The target was an O-methyltransferase from Neisseriales, or possibly one domain of it. Its binding site combined a largely hydrophobic helical face, an exposed strand edge and several loops. The binder was a 64-residue miniprotein with one helix and three strands.

Target sequence: MLTRELLARLQSLWQEGYQLDHATTLRHEKRLNITPDTGQLLYQLVRHQRGGDILEIGTSNGYSTLWMALALRDLPGRIVTLDVSPEKQVLAQQNLQAFAVQDRVQLECRDAEASGWPKPRTTART

Starting binder: MFSKEEIERLKKFLQEAFKIVKEKQKNKFDISFEDDKFIEIKIRIPDPDGKEYVEIYVYIVVRQ

Predicted structure:
């Protein structure tokens, strides 16, 4: 169950990423997180289907992963989340540990295409 | 444990819920079901620099 305290901590993490993304021009430093409303929707989806196994392609600092892992706390299922950046994997691990959901998540530092899944794409270059 | 009817209800629920979120947010979504095995959610997140989107994918195994 999402307490007011957990929601406030999730909001703070999102705001930190938002501010960072506007302060840097270096793509590898950006968090590029989903919005909080999208996170809430992912949470509700996982709760609605009563858990399940999840593959996420694009971990970043673990923000979307947190929403889904919190939904799984009292439900069956695990998350495997992929990112090519070892630096992002360190951030994600720290955040998952801070919210005490690291046992639900397997972080994989690898290229999604090499694992047979769709590759995250950049779109609309103009 | 999802029947055909339950999957169809879930599809409608998700389509309506994502439509509302999409209208209020800058994220863009595509949702699909892969032969009743997976829910695929593709989310496009704008880079603040305004030139690119990053896509993330969430695949959720439909509970047996």
């Amino acid at each position: 169950m999402l307490t007011r305290e957990l929601l406030a901590r999730l909001q703070s993490l999102w705001q930190e990423g938002y501010q960072l993304d506007h302060a840097t021009t270096l793509r590898h430093e950006k968090r590029l997180n989903i919005t909080p409303d999208t996170g809430q929707l992912l949470y509700q989806l996982v709760r609605h289907q009563r858990g399940g196994d999840i593959l996420e392609i694009g971990t970043s600092n673990g923000y979307s992963t947190l929403w889904m892992a919190l939904a799984l706390r009292d439900l069956p299922g695990r998350i495997v989340t992929l990112d090519v950046s070892p630096e992002k994997q360190v951030l994600a691990q720290q955040n998952l540990q801070a919210f005490a959901v690291q046992d639900r998540v397997q972080l994989e530092c690898r290229d999604a295409e090499a694992s047979g899944w769709p590759k995250p794409r950049t779109t609309a270059r103009t | 444990m999802f029947s055909k009817e339950e999957i169809e209800r879930l599809k409608k629920f998700l389509q309506e819920a994502f439509k509302i979120v999409k209208e209020k947010q800058k994220n863009k979504f595509d949702i699909s079901f892969e032969d009743d095995k997976f829910i695929e959610i593709k989310i496009r997140i704008p880079d603040p620099d305004g030139k690119e989107y990053v896509e993330i994918y969430v695949y959720i195994v439909v509970r047996q």

At the start, the binder's helix lay against target Leu41 and Leu45, while its third strand paired with the target strand running from Asp53 to Ile57. Each round mutated the best design so far, called the parent. All structures and outcomes here reflect a prediction model's view of the interface, and none was measured in a lab.

## Round 1: helix and strand end

Val21→Leu/Ile60→Val/Val61→Arg/Arg63→Pro was predicted to be a better binder, and it became the parent. On the binder's helix, Leu21 kept target Leu41 and also reached Asp37. In the third strand, Val60 held target Ile54 but gave up Leu45, while Arg61 preserved the backbone hydrogen bonds to target Gln49 and Asp53. Pro63 rested on Gln49 and removed a positive charge near target Arg50. Relieving that repulsion may have helped, though no mutation was tested alone.

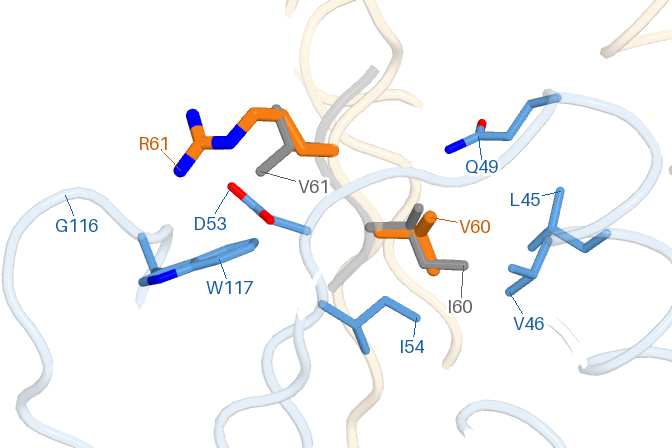
Val61→Arg and Ile60→Val near target Asp53, Ile54 and Trp117, with old side chains in gray, new ones in orange and target residues in blue. In every panel, a dashed line is a polar contact in that particular model; the description keeps to bonds found in a majority of the models.

## Round 2: two tryptophans

In the modelled complex, Glu6→Trp/Glu34→Trp/Val62→Thr bound less favorably than the parent. Binder Trp6 reached target His48 and Gln49, Trp34 met target Pro120, and Thr62 only grazed Gln49, as valine had. Binder Ile39, however, lost target Leu45. Two big rings at the rim may have been poor compensation for that hydrophobic contact.

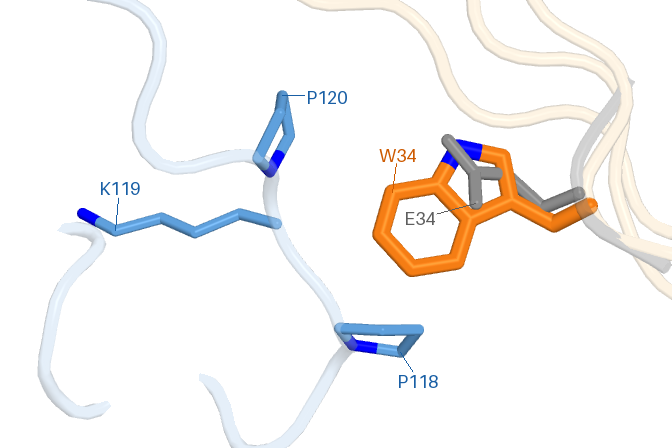
Glu34→Trp beside target Pro118, Lys119 and Pro120.

## Round 3: helix and two loops

For Arg9→Glu/Asn27→Ser/Pro48→Gln, the computed call was neutral, so the parent stayed. Binder position 9 had no steady contact either way. Ser27 lost asparagine's hydrogen bonds to target Thr35 and Thr38, and Gln48 kept target His22 but not Asp21. A new salt bridge from binder Lys24 to target Asp37 may have offset the losses.

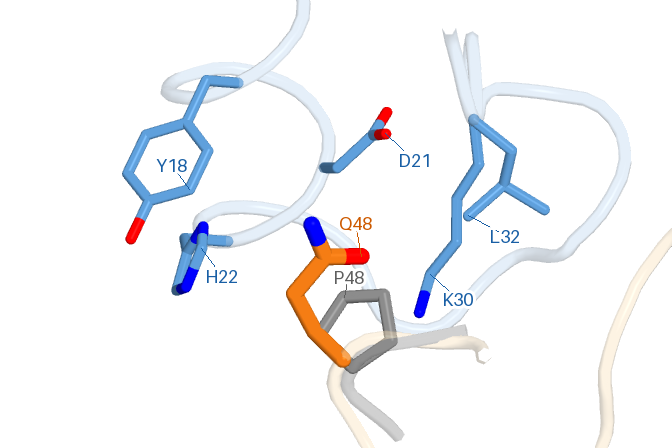
Pro48→Gln near target Asp21 and His22.

## Round 4: moving an aspartate

Phe13→Leu/Pro46→Asp/Asp49→Ile was probably a neutral change by prediction, and it was not kept. Binder Leu13 lost the ring's packing on target Gln44 and His48, and position 46 still only brushed target Leu32. Ile49 traded a salt bridge with target Lys30 for contact with His22. The contacts do not explain why these losses cost so little.

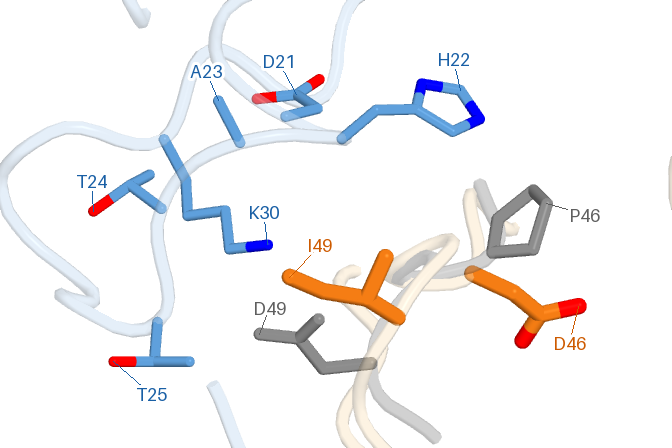
Asp49→Ile and Pro46→Asp near target His22, Thr25 and Lys30.

## Round 5: where the helix ends

The Leu21→Ile/Gln25→Asn variant was modelled as binding more favorably, and it replaced the parent. Binder Ile21 stayed on target Leu41 while letting go of Asp37. The parent's Gln25 had no steady partner, but Asn25 hydrogen-bonded to target Thr35 and Thr38, even as binder Asn27 lost one bond to Thr35. The shorter amide plausibly sat at a better distance from the two hydroxyls.

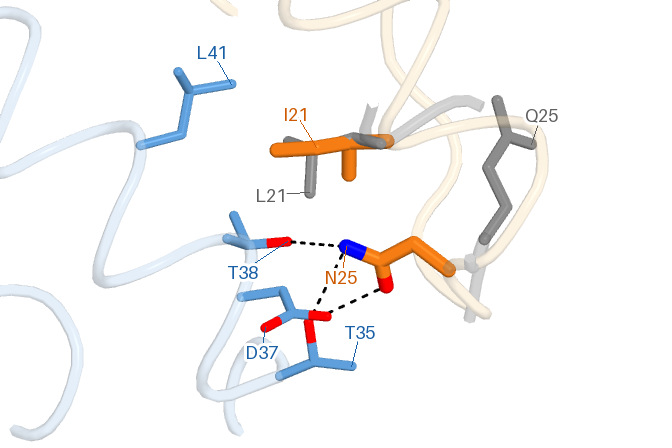
Gln25→Asn and Leu21→Ile facing target Thr35, Asp37, Thr38 and Leu41.

## Round 6: replacing four charges and rings

The prediction for Glu6→Asn/Asp47→Tyr/Pro48→Leu/Arg61→Asn was strongly unfavorable. Binder Asn6 had no steady contact. Tyr47 gained packing and a hydrogen bond to target Asp21 but lost the Lys30 salt bridge, while Leu48 shifted from Asp21 to Lys30. Asn61 dropped the hydrogen bond that arginine had by then formed to target Gly116's backbone. Binder Asn25 also lost both threonines, so several polar anchors went at once.

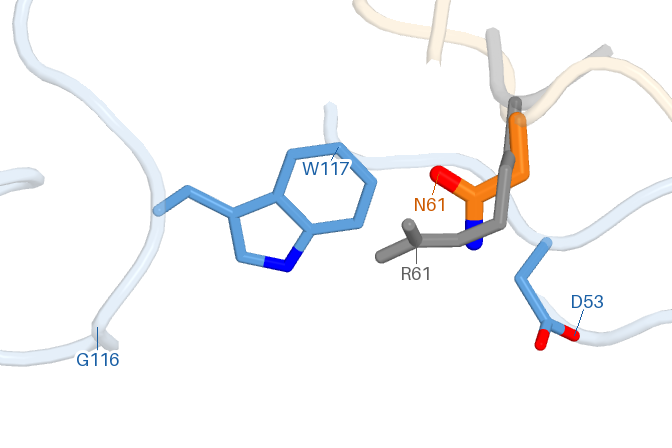
Arg61→Asn beside target Asp53, Gly116 and Trp117.

## Round 7: amino terminus and first strand

Met1→His/Phe2→Met/Glu34→Ile came out as a better predicted binder and was carried forward. Binder His1 made no steady contact, and Met2 kept target Gln49 but not Arg50. The one new contact came from binder Ile34, which packed against target Pro118 where glutamate had found no stable partner. A nonpolar side chain meeting a proline ring was a plausible, though unproven, source of the gain.

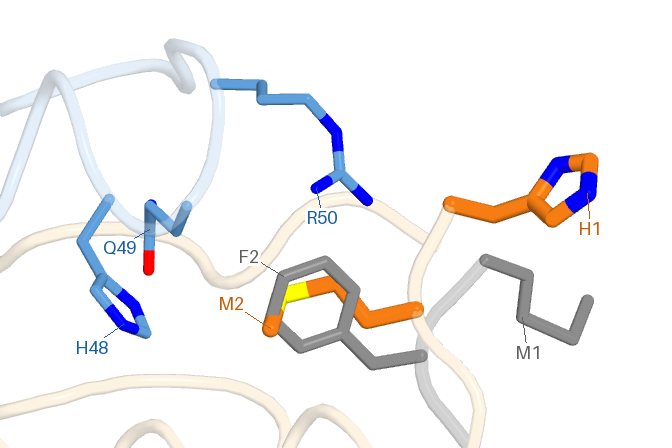
Phe2→Met and Met1→His near target His48, Gln49 and Arg50.

## Round 8: around target Leu45

In simulation, Phe13→Trp/Leu14→Lys/Ile39→Leu bound far less favorably than the parent. All three new binder residues touched target Leu45, and Lys14 added a hydrogen bond to target Gln49. Yet lysine brought a charge into a hydrophobic patch, and tryptophan may have crowded it. More contacts did not amount to a better fit.

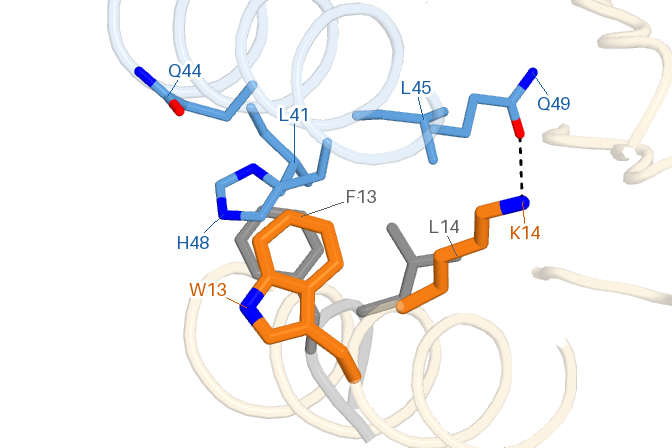
Phe13→Trp and Leu14→Lys against target Gln44, Leu45, His48 and Gln49.

## Round 9: side chain sizes

Ala17→Gln/Phe29→Ile/Tyr57→Ala received a favorable computed call and became the parent. Binder Gln17 packed on target Leu41, which alanine had hardly reached, and Ile29 added Leu41 to its existing contact with target Thr38. Binder Ala57 kept the backbone pairing with target Ile57, exchanging tyrosine's packing on Ile57 and Pro120 for Thr122. Binder Glu55 gained a hydrogen bond to Thr122 too, suggesting that removing the ring let this target loop settle closer.

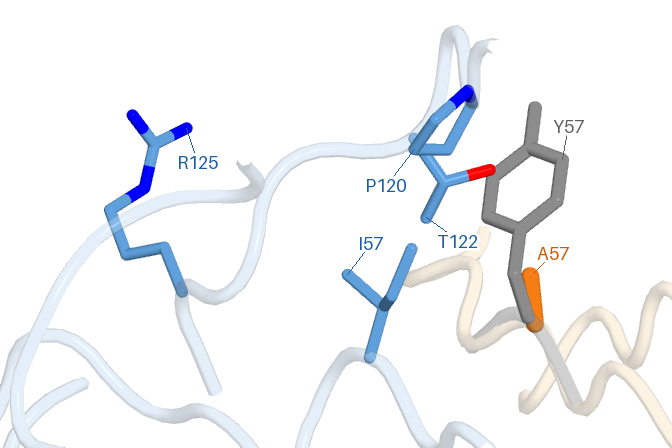
Tyr57→Ala among target Ile57, Pro120 and Thr122.

## Round 10: three polar positions

Asn25→Leu/Asp47→Asn/Arg61→Glu was expected to be a much worse binder. Leu25 could not reproduce the hydrogen bonds to target Thr35 and Thr38, and uncharged Asn47 lost the salt bridge with target Lys30. Glu61 gave up target Trp117 and Gly116 while putting a negative charge beside Asp53. Each mutation removed a polar interaction, so the damage may have been shared.

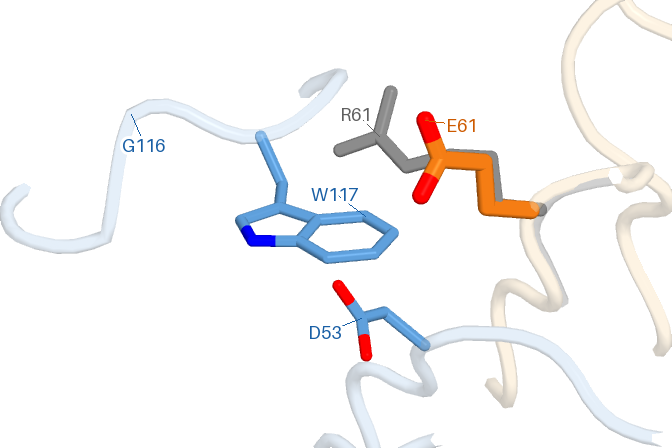
Arg61→Glu next to target Asp53, Gly116 and Trp117.

## Round 11: second and third strands

Modelled with the target, Ile45→Val/Ile56→Lys/Arg61→Pro bound less well than the parent. Binder Val45 kept the same partners, target Leu32, Asn33 and Ile34, while Lys56 replaced packing on target Gly58 with a hydrogen bond to its backbone. Pro61, which has no backbone NH, lost the pairing with target Asp53 along with the Gly116 and Trp117 contacts. That probably frayed the end of the shared sheet.

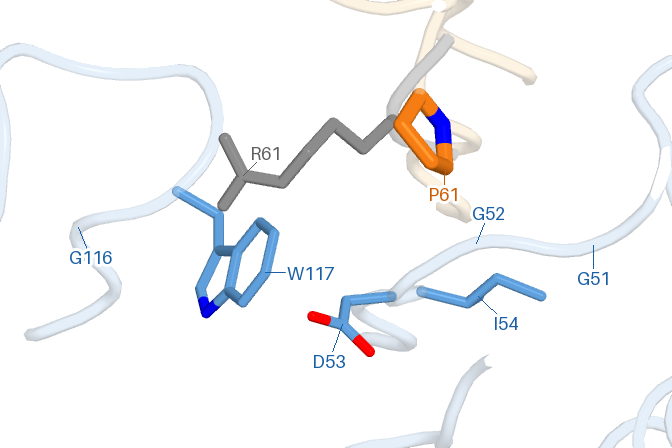
Arg61→Pro near target Gly52, Asp53 and Trp117.

## Round 12: facing the proline-rich loop

The computed verdict on Ile34→Leu/Glu55→Phe was unfavorable. Neither new binder residue held a steady contact: Leu34 left target Pro118, and Phe55 could not replace glutamate's hydrogen bond to target Thr122. Binder Ala57 lost Thr122 as well. Greasy side chains alone were apparently not enough to hold this loop.

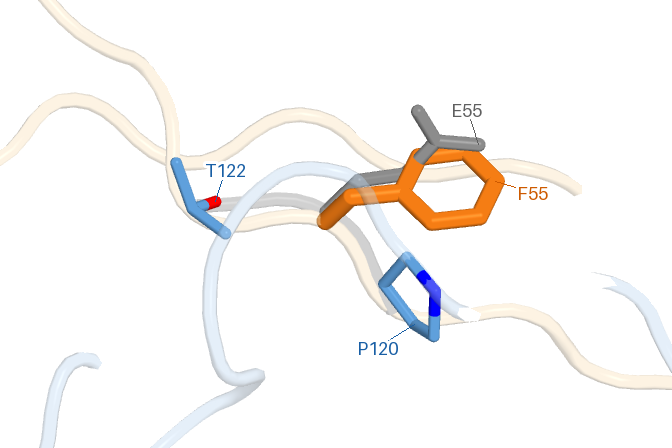
Glu55→Phe near target Pro120 and Thr122.

## Round 13: helix, loop and strand

Arg9→Glu/Phe13→Tyr/Asn27→Ala/Ile56→Lys was predicted to be a worse binder. Binder position 9 stayed marginal, and Tyr13 kept target His48 but lost Gln44. Lys56 formed a salt bridge with target Glu56 and hydrogen bonds to Gly58 and Ser64. However, Ala27 lost its hold on the target, and binder Asn25 lost its bonds to target Thr35 and Thr38. Losing both asparagine anchors may have outweighed the lysine's gains.

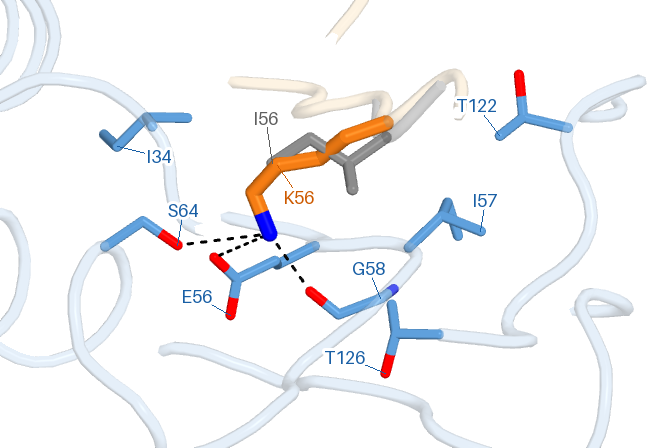
Ile56→Lys among target Ile34, Glu56, Gly58 and Ser64.

## Round 14: conservative swaps

The simulated Phe38→Tyr/Ile39→Met/Ile43→Val/Asp49→Glu variant bound much less favorably than the parent. The three mutations in the binder's second strand kept their target partners, but the longer Glu49 lost the salt bridge to target Lys30. Binder Ile34 and Tyr59 also slipped off target Pro118. Since round 4 had tolerated losing that bridge, the bridge alone was an unlikely explanation for so large a drop.

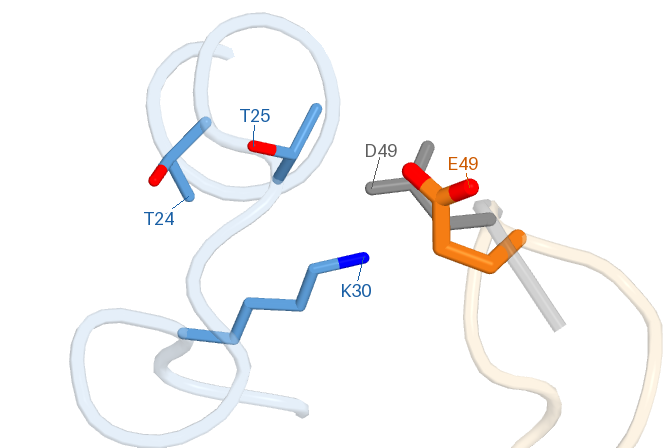
Asp49→Glu beside target Thr24, Thr25 and Lys30.

## Round 15: leucine and proline

For Ile43→Leu/Ala57→Pro, the model's call was unfavorable. Binder Leu43 traded target Thr38 for Leu42. Pro57 retained a backbone hydrogen bond with target Ile57 but lost Thr122. On the binder's helix, Phe13, Leu14 and Ile21 each shed a contact, hinting that strand changes had shifted the wider fit.

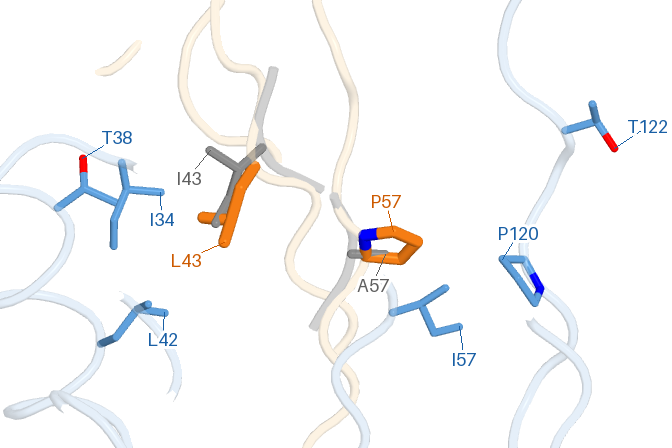
Ala57→Pro and Ile43→Leu near target Thr38, Leu42, Ile57 and Thr122.

## Round 16: resizing hydrophobic residues

Phe13→Leu/Val54→Ala/Val58→Ile was a far worse binder by prediction. Binder Leu13 lost target Gln44, and Ala54 still touched target Leu32, though with less side chain. Ile58 reached beyond target Met68 to Leu42 and Glu56. Leu13 had been tolerated in round 4, so suspicion fell on underfilling at position 54 or crowding at 58.

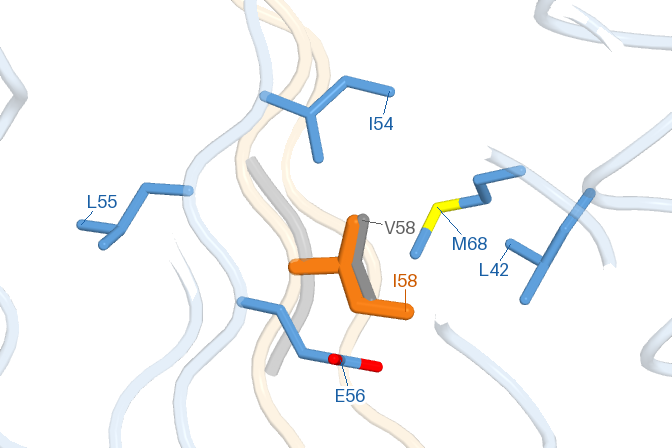
Val58→Ile among target Leu42, Glu56 and Met68.

## Round 17: aromatics and a methionine

In the predicted complex, Leu10→Phe/Ile34→Met/Ala57→Tyr bound far less favorably than the parent. Binder Phe10 added target Leu45 to its contacts, and Met34 stayed on target Pro118. Tyr57 returned to target Ile57 and Pro120, while the contacts of binder positions 55 and 57 with Thr122 disappeared. This mirrored round 9 and supported, without isolating, the case for a small residue there.

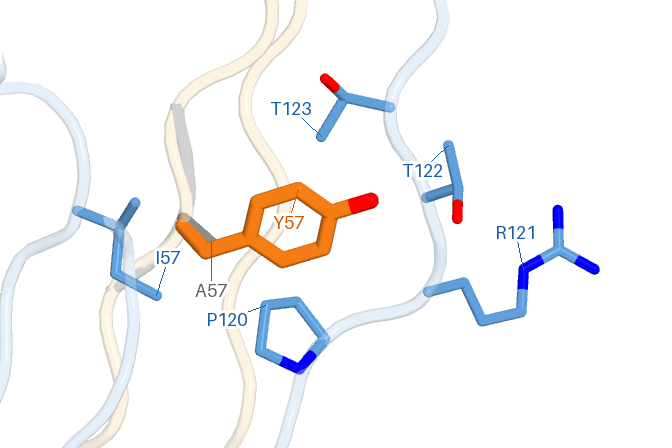
Ala57→Tyr beside target Ile57, Pro120 and Thr122.

## The best design and its lessons

The round 9 design, which accumulated the mutations of rounds 1, 5, 7 and 9, was the best overall. It was predicted to bind far better than the starting design, with a confidently modelled interface.

Final binder: HMSKEEIERLKKFLQEQFKIIKEKNKNKIDISFIDDKFIEIKIRIPDPDGKEYVEIAVYVRVPQ

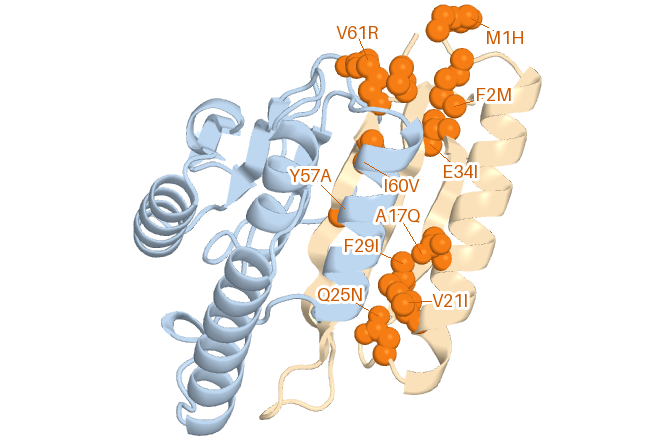
The final complex, with the target in pale blue, the binder in pale orange and side chains that differ from the start as orange spheres.

Because mutations always came in groups, preferences at single positions remain inferences. The predictions favored an intact third strand, with binder positions 57, 59 and 61 pairing with the backbones of target Ile57, Leu55 and Asp53. Position 57 did best as alanine, and 61 as arginine, which reached target Gly116 and Trp117. Binder Ile34, Phe38 and Tyr59 covered target Pro118, while Glu55 hydrogen-bonded to Thr122.

Against the target's helical face, the predictions favored closely fitted, mostly nonpolar side chains: binder Leu14, Ile39 and Val60 on Leu45, and Gln17, Ile21 and Ile29 on Leu41. Short polar groups suited the margins, with binder Asn25 and Asn27 bonding to target Thr35 and Thr38, and Asp47 and Asp49 pairing with target Lys30. Of these, positions 27 and 49 had each been replaced once in a variant with no net predicted cost.

The predictions argued against lysine in the Leu45 patch, a negative charge beside target Asp53, proline at binder positions 57 or 61, and bulky rings added merely to make more contact.